The target was a DUF3846 domain-containing protein from Ruminococcus sp., possibly represented here by just one domain.

Target sequence: MNSEQFALLRIPSYGRMQMIPLTEKDVSERMLAGLLETDVTERMRVPAVPDSFPPDAVLCYFIDARGGERELPVNFIGTCFYHTGCPIYGDLILAICAQDSDLAAISGFTAEQYQTLADWLTEQFGSYLDRPENLS

The starting binder was a 77-residue helical minibinder: SRMEELIEKIRQHRRIINFLAEHIKKATDPEDRAGLTGLLRYMLRLLRKAIEEAPGSPTEEEDLAFYREMVAFADGQ

A model of the two together, with the target as the first chain:
């Protein structure tokens, strides 16, 4: 992966984090809806970011807004992120938002940003993220 | 008020902790149980911090008792 390659980070309800390679930096809500197999996405801010993550970055996650209605599996990391006491359903797709706004432009991660985020998630949630695939 | 906001944050954390605990009890795969227990411990750290940010809360003793109970639950997994 060269320095100009961008990616999204998917946290499935079950299994390992997935890198979604992008052909360009800019991400549309239409693309995210397609990836989540839904007509309607919901954008939420990740409540904490890695210490080394740039302070001006707004880290967001996107979900199927109808995930509970569709009976998608609980996403326990998403539920922890949400901090409301309500479950989050279905896969999360993490991306960078230009600002904390539903209309803000969305971009993928550079290779360095992706690795920083993946390392941070592993540090915080590694026992959970490695459950099924941490067999030796 | 500020205190009411802090109490509500604690309640929200407790709801998530109860949700995790119920799923841990239902889990049949030991690796699933261990993974969920790791998330429970993460949420317990957040709960402890939230309690410490609300000194003198009228629910403080109850919240600390809940915290200790859930730590013991996690340790038994």
């Amino acid at each position: 992966m060269n320095s100009e390659q961008f990616a999204l980070l998917r946290i499935p309800s079950y299994g390992r984090m997935q890198m979604i390679p992008l052909t360009e930096k800019d991400v549309s809500e239409r693309m995210l809806a397609g990836l989540l197999e839904t007509d309607v996405t919901e954008r939420m801010r990740v409540p904490a970011v890695p210490d080394s993550f740039p302070p001006d970055a707004v880290l967001c996650y996107f979900i199927d807004a109808r995930g509970g209605e569709r009976e998608l599996p609980v996403n326990f990391i998403g539920t922890c992120f949400y901090h409301t006491g309500c479950p989050i359903y279905g896969d999360l797709i993490l991306a960078i938002c230009a600002q904390d706004s539903d209309l803000a432009a969305i971009s993928g991660f550079t290779a360095e940003q992706y690795q920083t985020l993946a390392d941070w998630l592993t540090e915080q949630f590694g026992s959970y993220l490695d459950r099924p695939e941490n067999l030796s | 008020s500020r205190m009411e906001e802090l109490i509500e944050k604690i309640r929200q954390h407790r709801r998530i902790i109860n949700f995790l605990a119920e799923h841990i009890k239902k889990a049949t795969d030991p690796e699933d149980r261990a993974g969920l227990t790791g998330l429970l411990r993460y949420m317990l750290r957040l709960l402890r911090k939230a309690i410490e940010e609300a000194p003198g809360s009228p629910t403080e003793e109850e919240d600390l008792a809940f915290y200790r109970e859930m730590v013991a639950f996690a340790d038994g997994q």

The site on the target included a helical stretch bearing F76, T79 and C80, loop residues V74, H83, T84, G85 and P87, and a second region formed by helical Q124, F125 and Y128 with loop residue R131. Binder helix 1 faced mainly the first region, while helix 2 reached across both.

Every structure and binding effect described here was computed, not measured. Each step applied one or more binder mutations to the template, meaning the best design up to that point.

## Step 1: D32M

Binder D32, in helix 2, formed a salt bridge with target R131. Its replacement by methionine was favored by the calculation, and the variant became the template. M32 rested against the same arginine. An exposed salt bridge often gains little over separate hydration of its charges, so nonpolar contact along the arginine side chain may have been worth more.

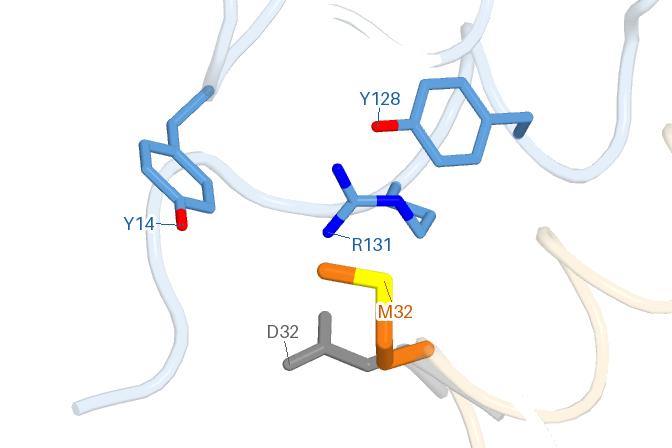
D32M beside target Y14, Y128 and R131, with the old side chain gray, the new one orange and target residues blue. In every panel, a dashed line is a polar contact in that particular model; the text counts only contacts that most of the models share.

## Step 2: R33K

The next residue in helix 2, R33, had no consistent contact with the target. With lysine there, the design was predicted to bind worse, so arginine stayed. K33 kept the positive charge and also made no lasting contact, leaving the result unexplained by the interface.

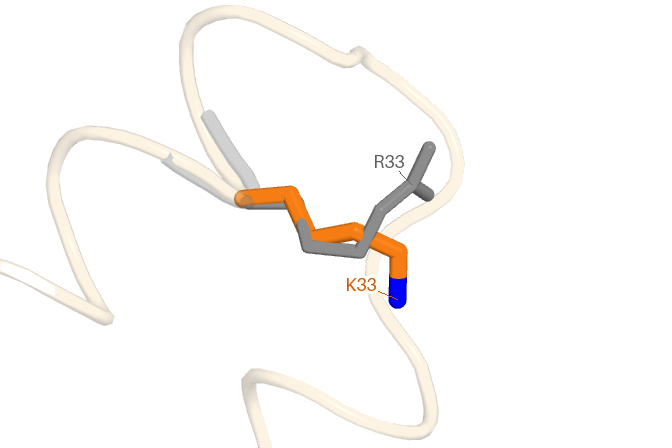
R33K, with no target residue near enough to be drawn.

## Step 3: F19Y+E31A

Binder F19, in helix 1, lay against target V74, F76, T79 and P87, while E31 in helix 2 touched target P132. The predicted effect was strongly negative, and the pair was dropped. The variant could not be placed reliably on the target. Tyrosine's hydroxyl may have been hard to accommodate in a largely nonpolar patch, although E31A could also have contributed.

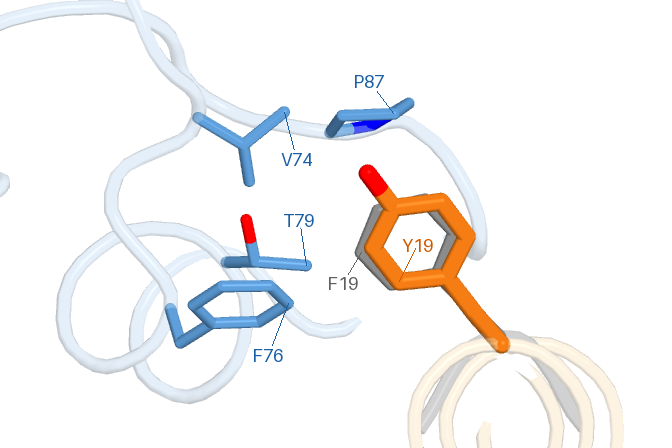
F19Y among target V74, F76, T79 and P87.

## Step 4: D29E+E31K

D29 sat in a binder loop without a regular target partner, and E31 leaned on target P132. This combination was disfavored by the calculation and was not kept. E29 found no partner either, and K31 still touched P132. Elsewhere, binder H13 gained contact with target H83, while binder Q12 lost a hydrogen bond to that residue's backbone. The charge reversal near target R131 may have been unhelpful, but it was not tested alone.

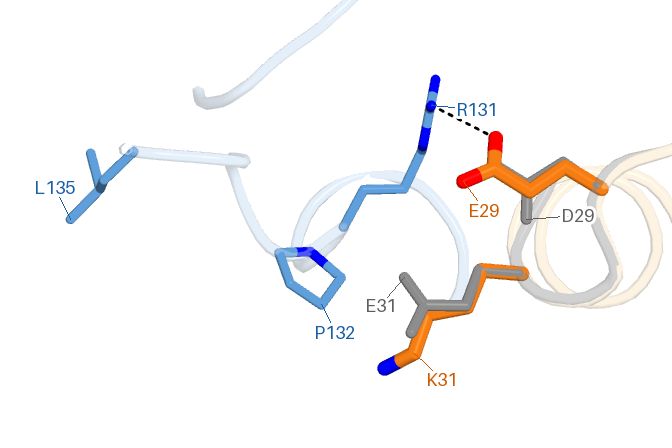
D29E+E31K with target R131, P132 and L135.

## Step 5: R15Q+I16T

In helix 1, R15 hydrogen-bonded to the backbone of target T84 and touched G85, and I16 contacted target C80 and G85. The pair was predicted to be advantageous and entered the template.

Q15 only grazed the target loop. T16 met target T79 and H83 and hydrogen-bonded to the G85 backbone. Binder H13 and M43 gained contact with target H83, while Q12 lost its interactions with it. Threonine, small and branched with a hydroxyl, plausibly suited the loop's exposed backbone, though the credit belonged to both mutations together.

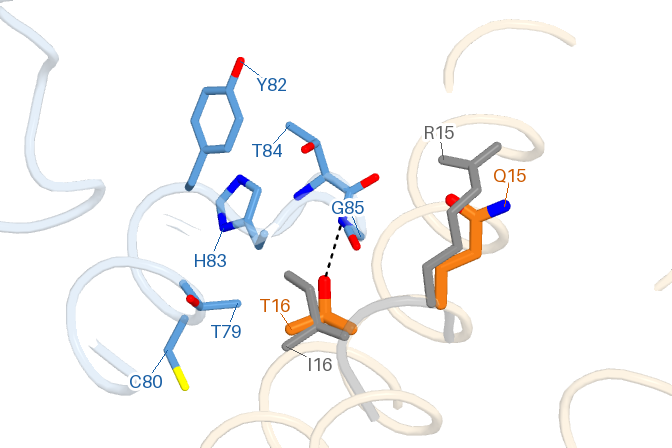
R15Q+I16T near target T79, C80, H83, T84 and G85.

## Step 6: Y42H

Binder Y42, in helix 2, spanned target C80 and F125. Histidine was predicted to be severely damaging, and the template was unchanged. H42 reached only F125, and binder T16 lost contact with target T79. The smaller, more polar ring probably could not cover the surface between the two target helices.

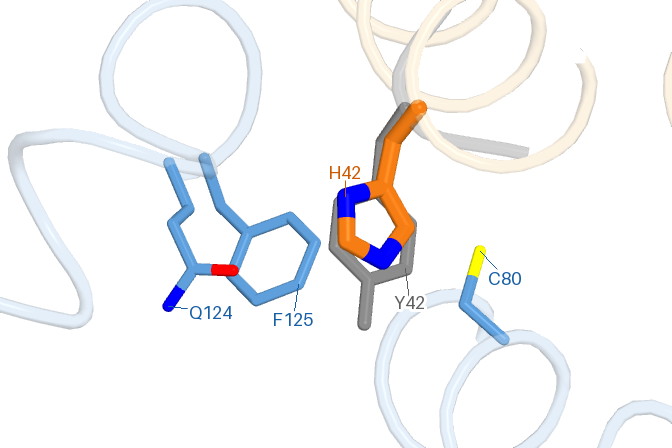
Y42H with target C80, Q124 and F125.

## Step 7: Y42K+L46P

This step again replaced the tyrosine lying against target C80 and F125, along with L46, a helix 2 residue with no persistent target contact. The variant was predicted to bind worse and was set aside. K42 touched only target Q124, P46 stayed clear of the target, and binder T16 again lost target T79. Losing the aromatic ring and putting proline into a helix were both plausible costs.

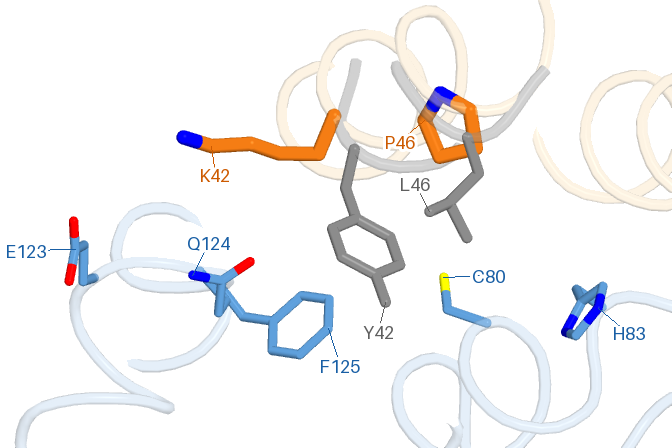
Y42K+L46P with target C80, H83, E123, Q124 and F125.

## Step 8: F19H+L46I

Binder F19 covered target V74, F76, T79 and P87, whereas L46 had no stable partner on the target. The calculation strongly disfavored the pair, and neither mutation was retained. H19 held only P87, I46 remained out of contact, and binder T16 lost target H83. The contacts pointed toward position 19, where a polar ring seemed a poor substitute for phenylalanine, but L46I could not be ruled out.

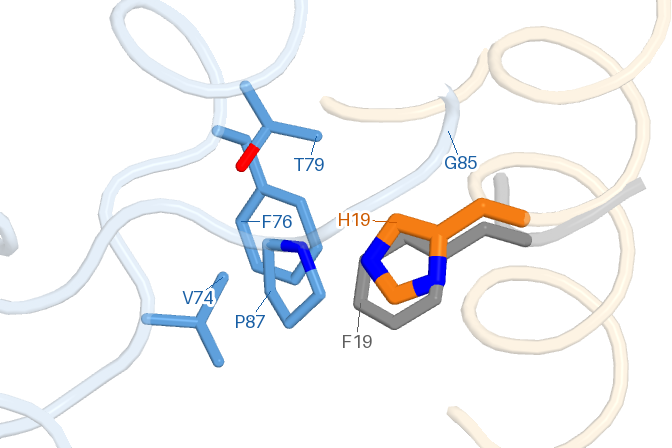
F19H near target V74, F76, T79, G85 and P87.

## Step 9: Q12G

By now Q12, in helix 1, touched only target T84. Removing its side chain had a positive predicted effect, and Q12G was carried forward. G12 just brushed target H83, T84 and G85, and binder M43 lost contact with H83. No new interaction explained the gain. Glycine usually destabilizes a helix, so any benefit may have come from easing crowding beside the target loop.

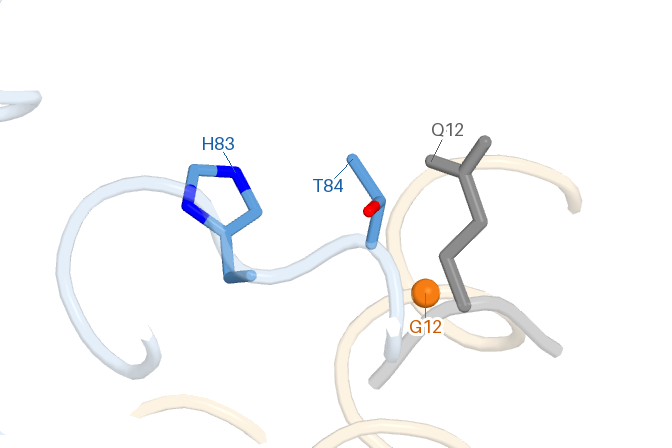
Q12G beside target H83 and T84.

## Step 10: Y42K

Lysine was now tried alone at binder position 42, where tyrosine contacted target C80, Q124 and F125. The design was predicted to bind much worse, and tyrosine stayed. K42 touched Q124 and F125 and even hydrogen-bonded to Q124, but it missed C80. Apparently a hydrogen bond from a flexible, charged chain could not replace a broad aromatic surface.

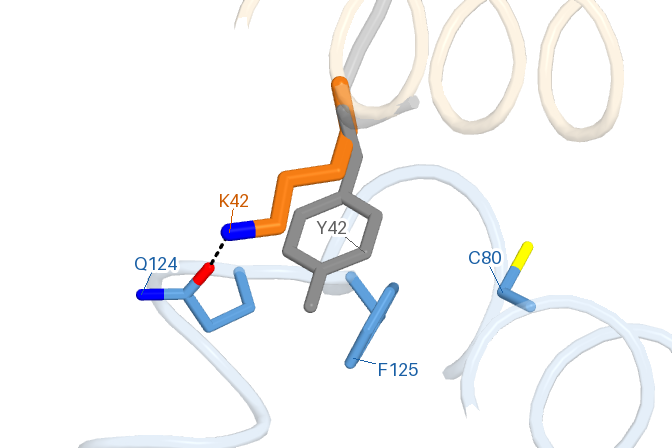
Y42K with target C80, Q124 and F125.

## Step 11: K49E+E61K

Neither K49 in helix 2 nor E61 in helix 3 regularly touched the target. Reversing both charges was predicted to be tolerated, with essentially no change, so the existing template was kept. Both new residues remained outside the interface, which probably accounted for the neutral result. Binder R45 gained a hydrogen bond to target Q124 without evident benefit.

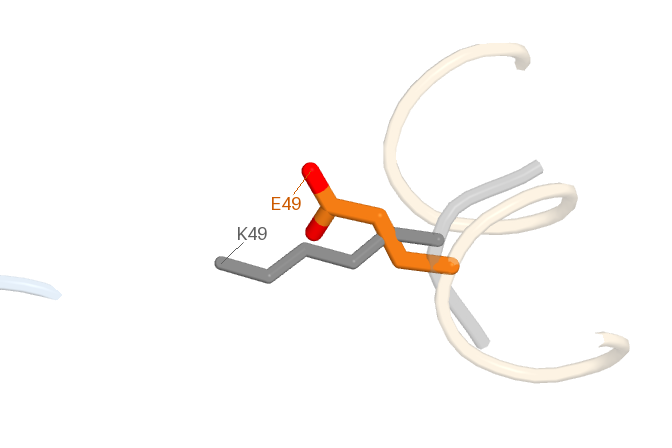
K49E, shown without target residues because none is close by.

## Step 12: G35D+Y42L

In helix 2, G35 lightly skimmed target S127, Y128 and R131, and Y42 bridged target C80, Q124 and F125. The pair was predicted to be highly damaging and was discarded.

D35 hydrogen-bonded to target Y14, touched Y128 and formed a salt bridge with R131. Binder E31 also paired with R131, and binder Q15 met target G85. However, L42 retained only F125, and binder T16 lost target H83 and its hydrogen bonds to the T84 and G85 backbone. The new polar contacts seemingly could not offset these losses, though neither mutation was isolated.

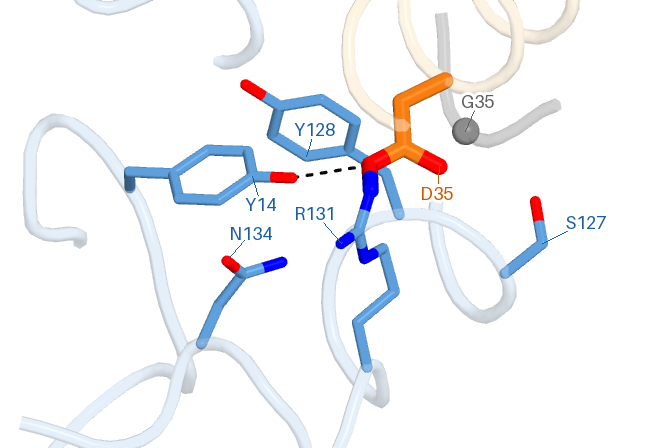
G35D with target Y14, S127, Y128, R131 and N134.

## Step 13: H13D+G38T

H13 in helix 1 rested against target H83, and G38 in helix 2 made only glancing contact with target S127. The predicted effect was positive, and both mutations joined the template. D13 hydrogen-bonded to H83, T38 settled against target F125, and binder M43 regained H83. Aspartate offered the histidine a hydrogen-bond acceptor, while threonine added surface where glycine had no side chain. Either or both may have produced the gain.

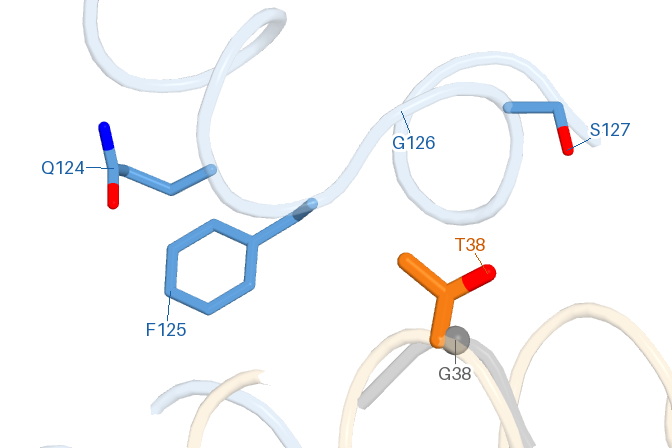
G38T near target Q124, F125, G126 and S127.

## Step 14: F19S+E31Q

Binder F19 still sat against target V74, F76, T79 and P87, while E31 no longer had a consistent target contact. This variant was heavily disfavored by the calculation and went no further. No trustworthy binding geometry emerged. Tiny, polar serine would probably have left the patch uncovered, although the share due to E31Q was unknown.

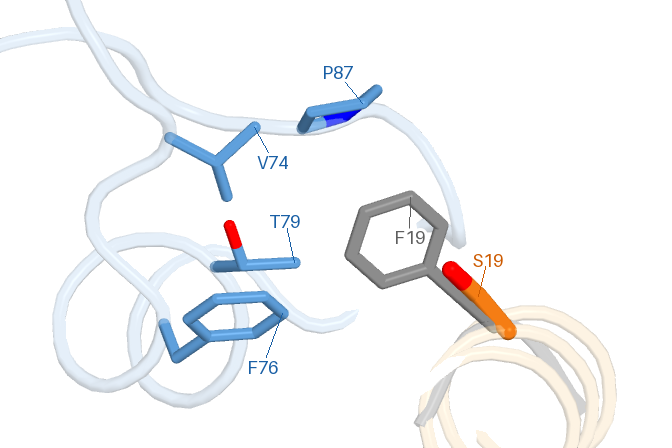
F19S, laid onto the earlier design's pose, with target V74, F76, T79 and P87.

## Step 15: F19A+L20Q

Here F19, with the same target partners, was replaced together with its helix 1 neighbor L20, which lightly touched target F76 and C80. The design was predicted to bind far worse, and the template stood. Its position on the target was again uncertain. Removing the ring and making the adjacent residue polar likely stripped too much nonpolar surface from this helix.

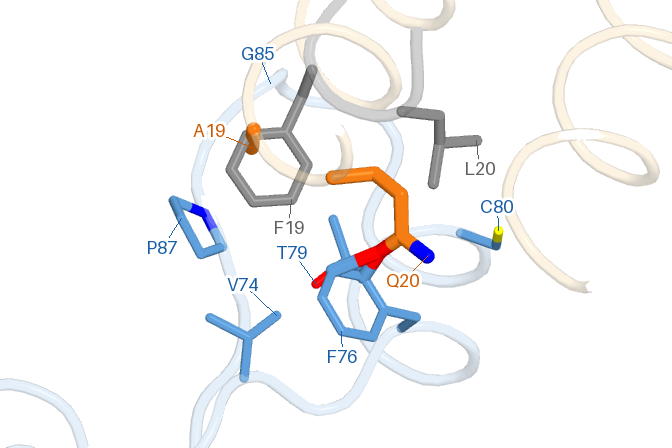
F19A+L20Q with target V74, F76, T79, C80, G85 and P87.

## Step 16: F19V

This mutation alone replaced the binder ring that contacted target V74, F76, T79 and P87. Valine was predicted to be damaging and was not adopted. V19 lost those contacts and merely grazed target G85. Since valine is also nonpolar, the result suggested that size and shape mattered here along with hydrophobicity.

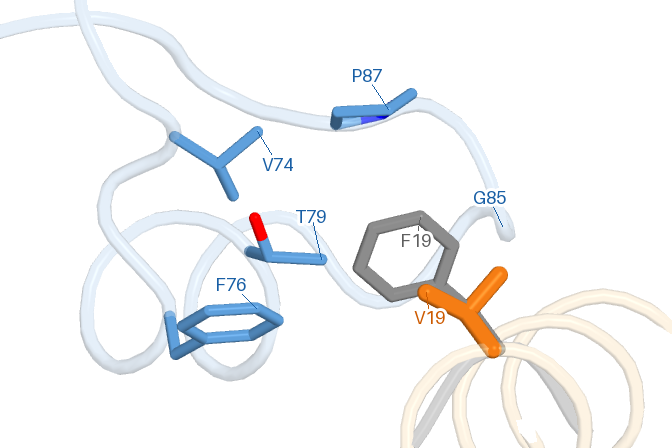
F19V near target V74, F76, T79, G85 and P87.

## The resulting design

The best design came from step 13 and carried Q12G+H13D+R15Q+I16T+D32M+G38T. It was predicted to bind far better than the starting binder, and its interface was modelled with confidence.

Final sequence: SRMEELIEKIRGDRQTINFLAEHIKKATDPEMRAGLTTLLRYMLRLLRKAIEEAPGSPTEEEDLAFYREMVAFADGQ

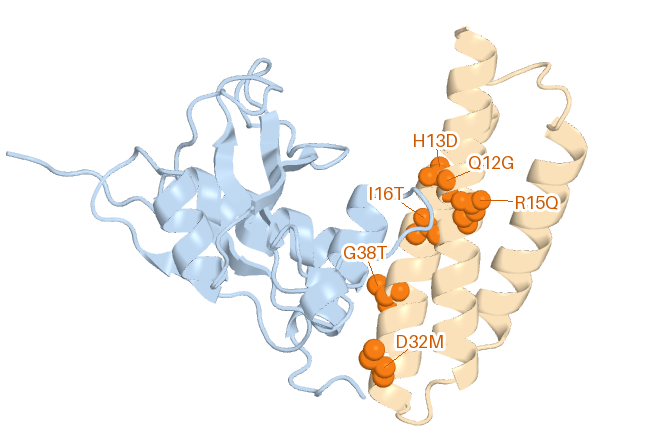
The whole final complex, with the target pale blue, the binder pale orange and side chains that differ from the start as orange spheres.

## What the target wanted from a binder

The predictions favored two aromatic anchors on the binder: phenylalanine at 19, against target V74, F76, T79 and P87, and tyrosine at 42, across target C80, Q124 and F125. Around them, binder H23, L36 and L39 covered target F76, L39 also reached F125 and Y128, and M43 met C80 and H83. These supporting residues were never mutated, so their roles rested on modelled contacts alone.

Beside the target's H83 to G85 loop, the calculation favored compact residues: glycine at binder position 12, an aspartate at 13 bonding to H83, and a threonine at 16 bonding to the backbone. On helix 2, it favored methionine at 32 against target R131 and threonine at 38 against F125. Of the retained mutations, only Q12G and D32M were tested singly.

The main thing to avoid was replacing either anchor. Every variant that did so was predicted to bind worse, even when it gained hydrogen bonds or salt bridges, and the one carrying tyrosine at 19 was no exception.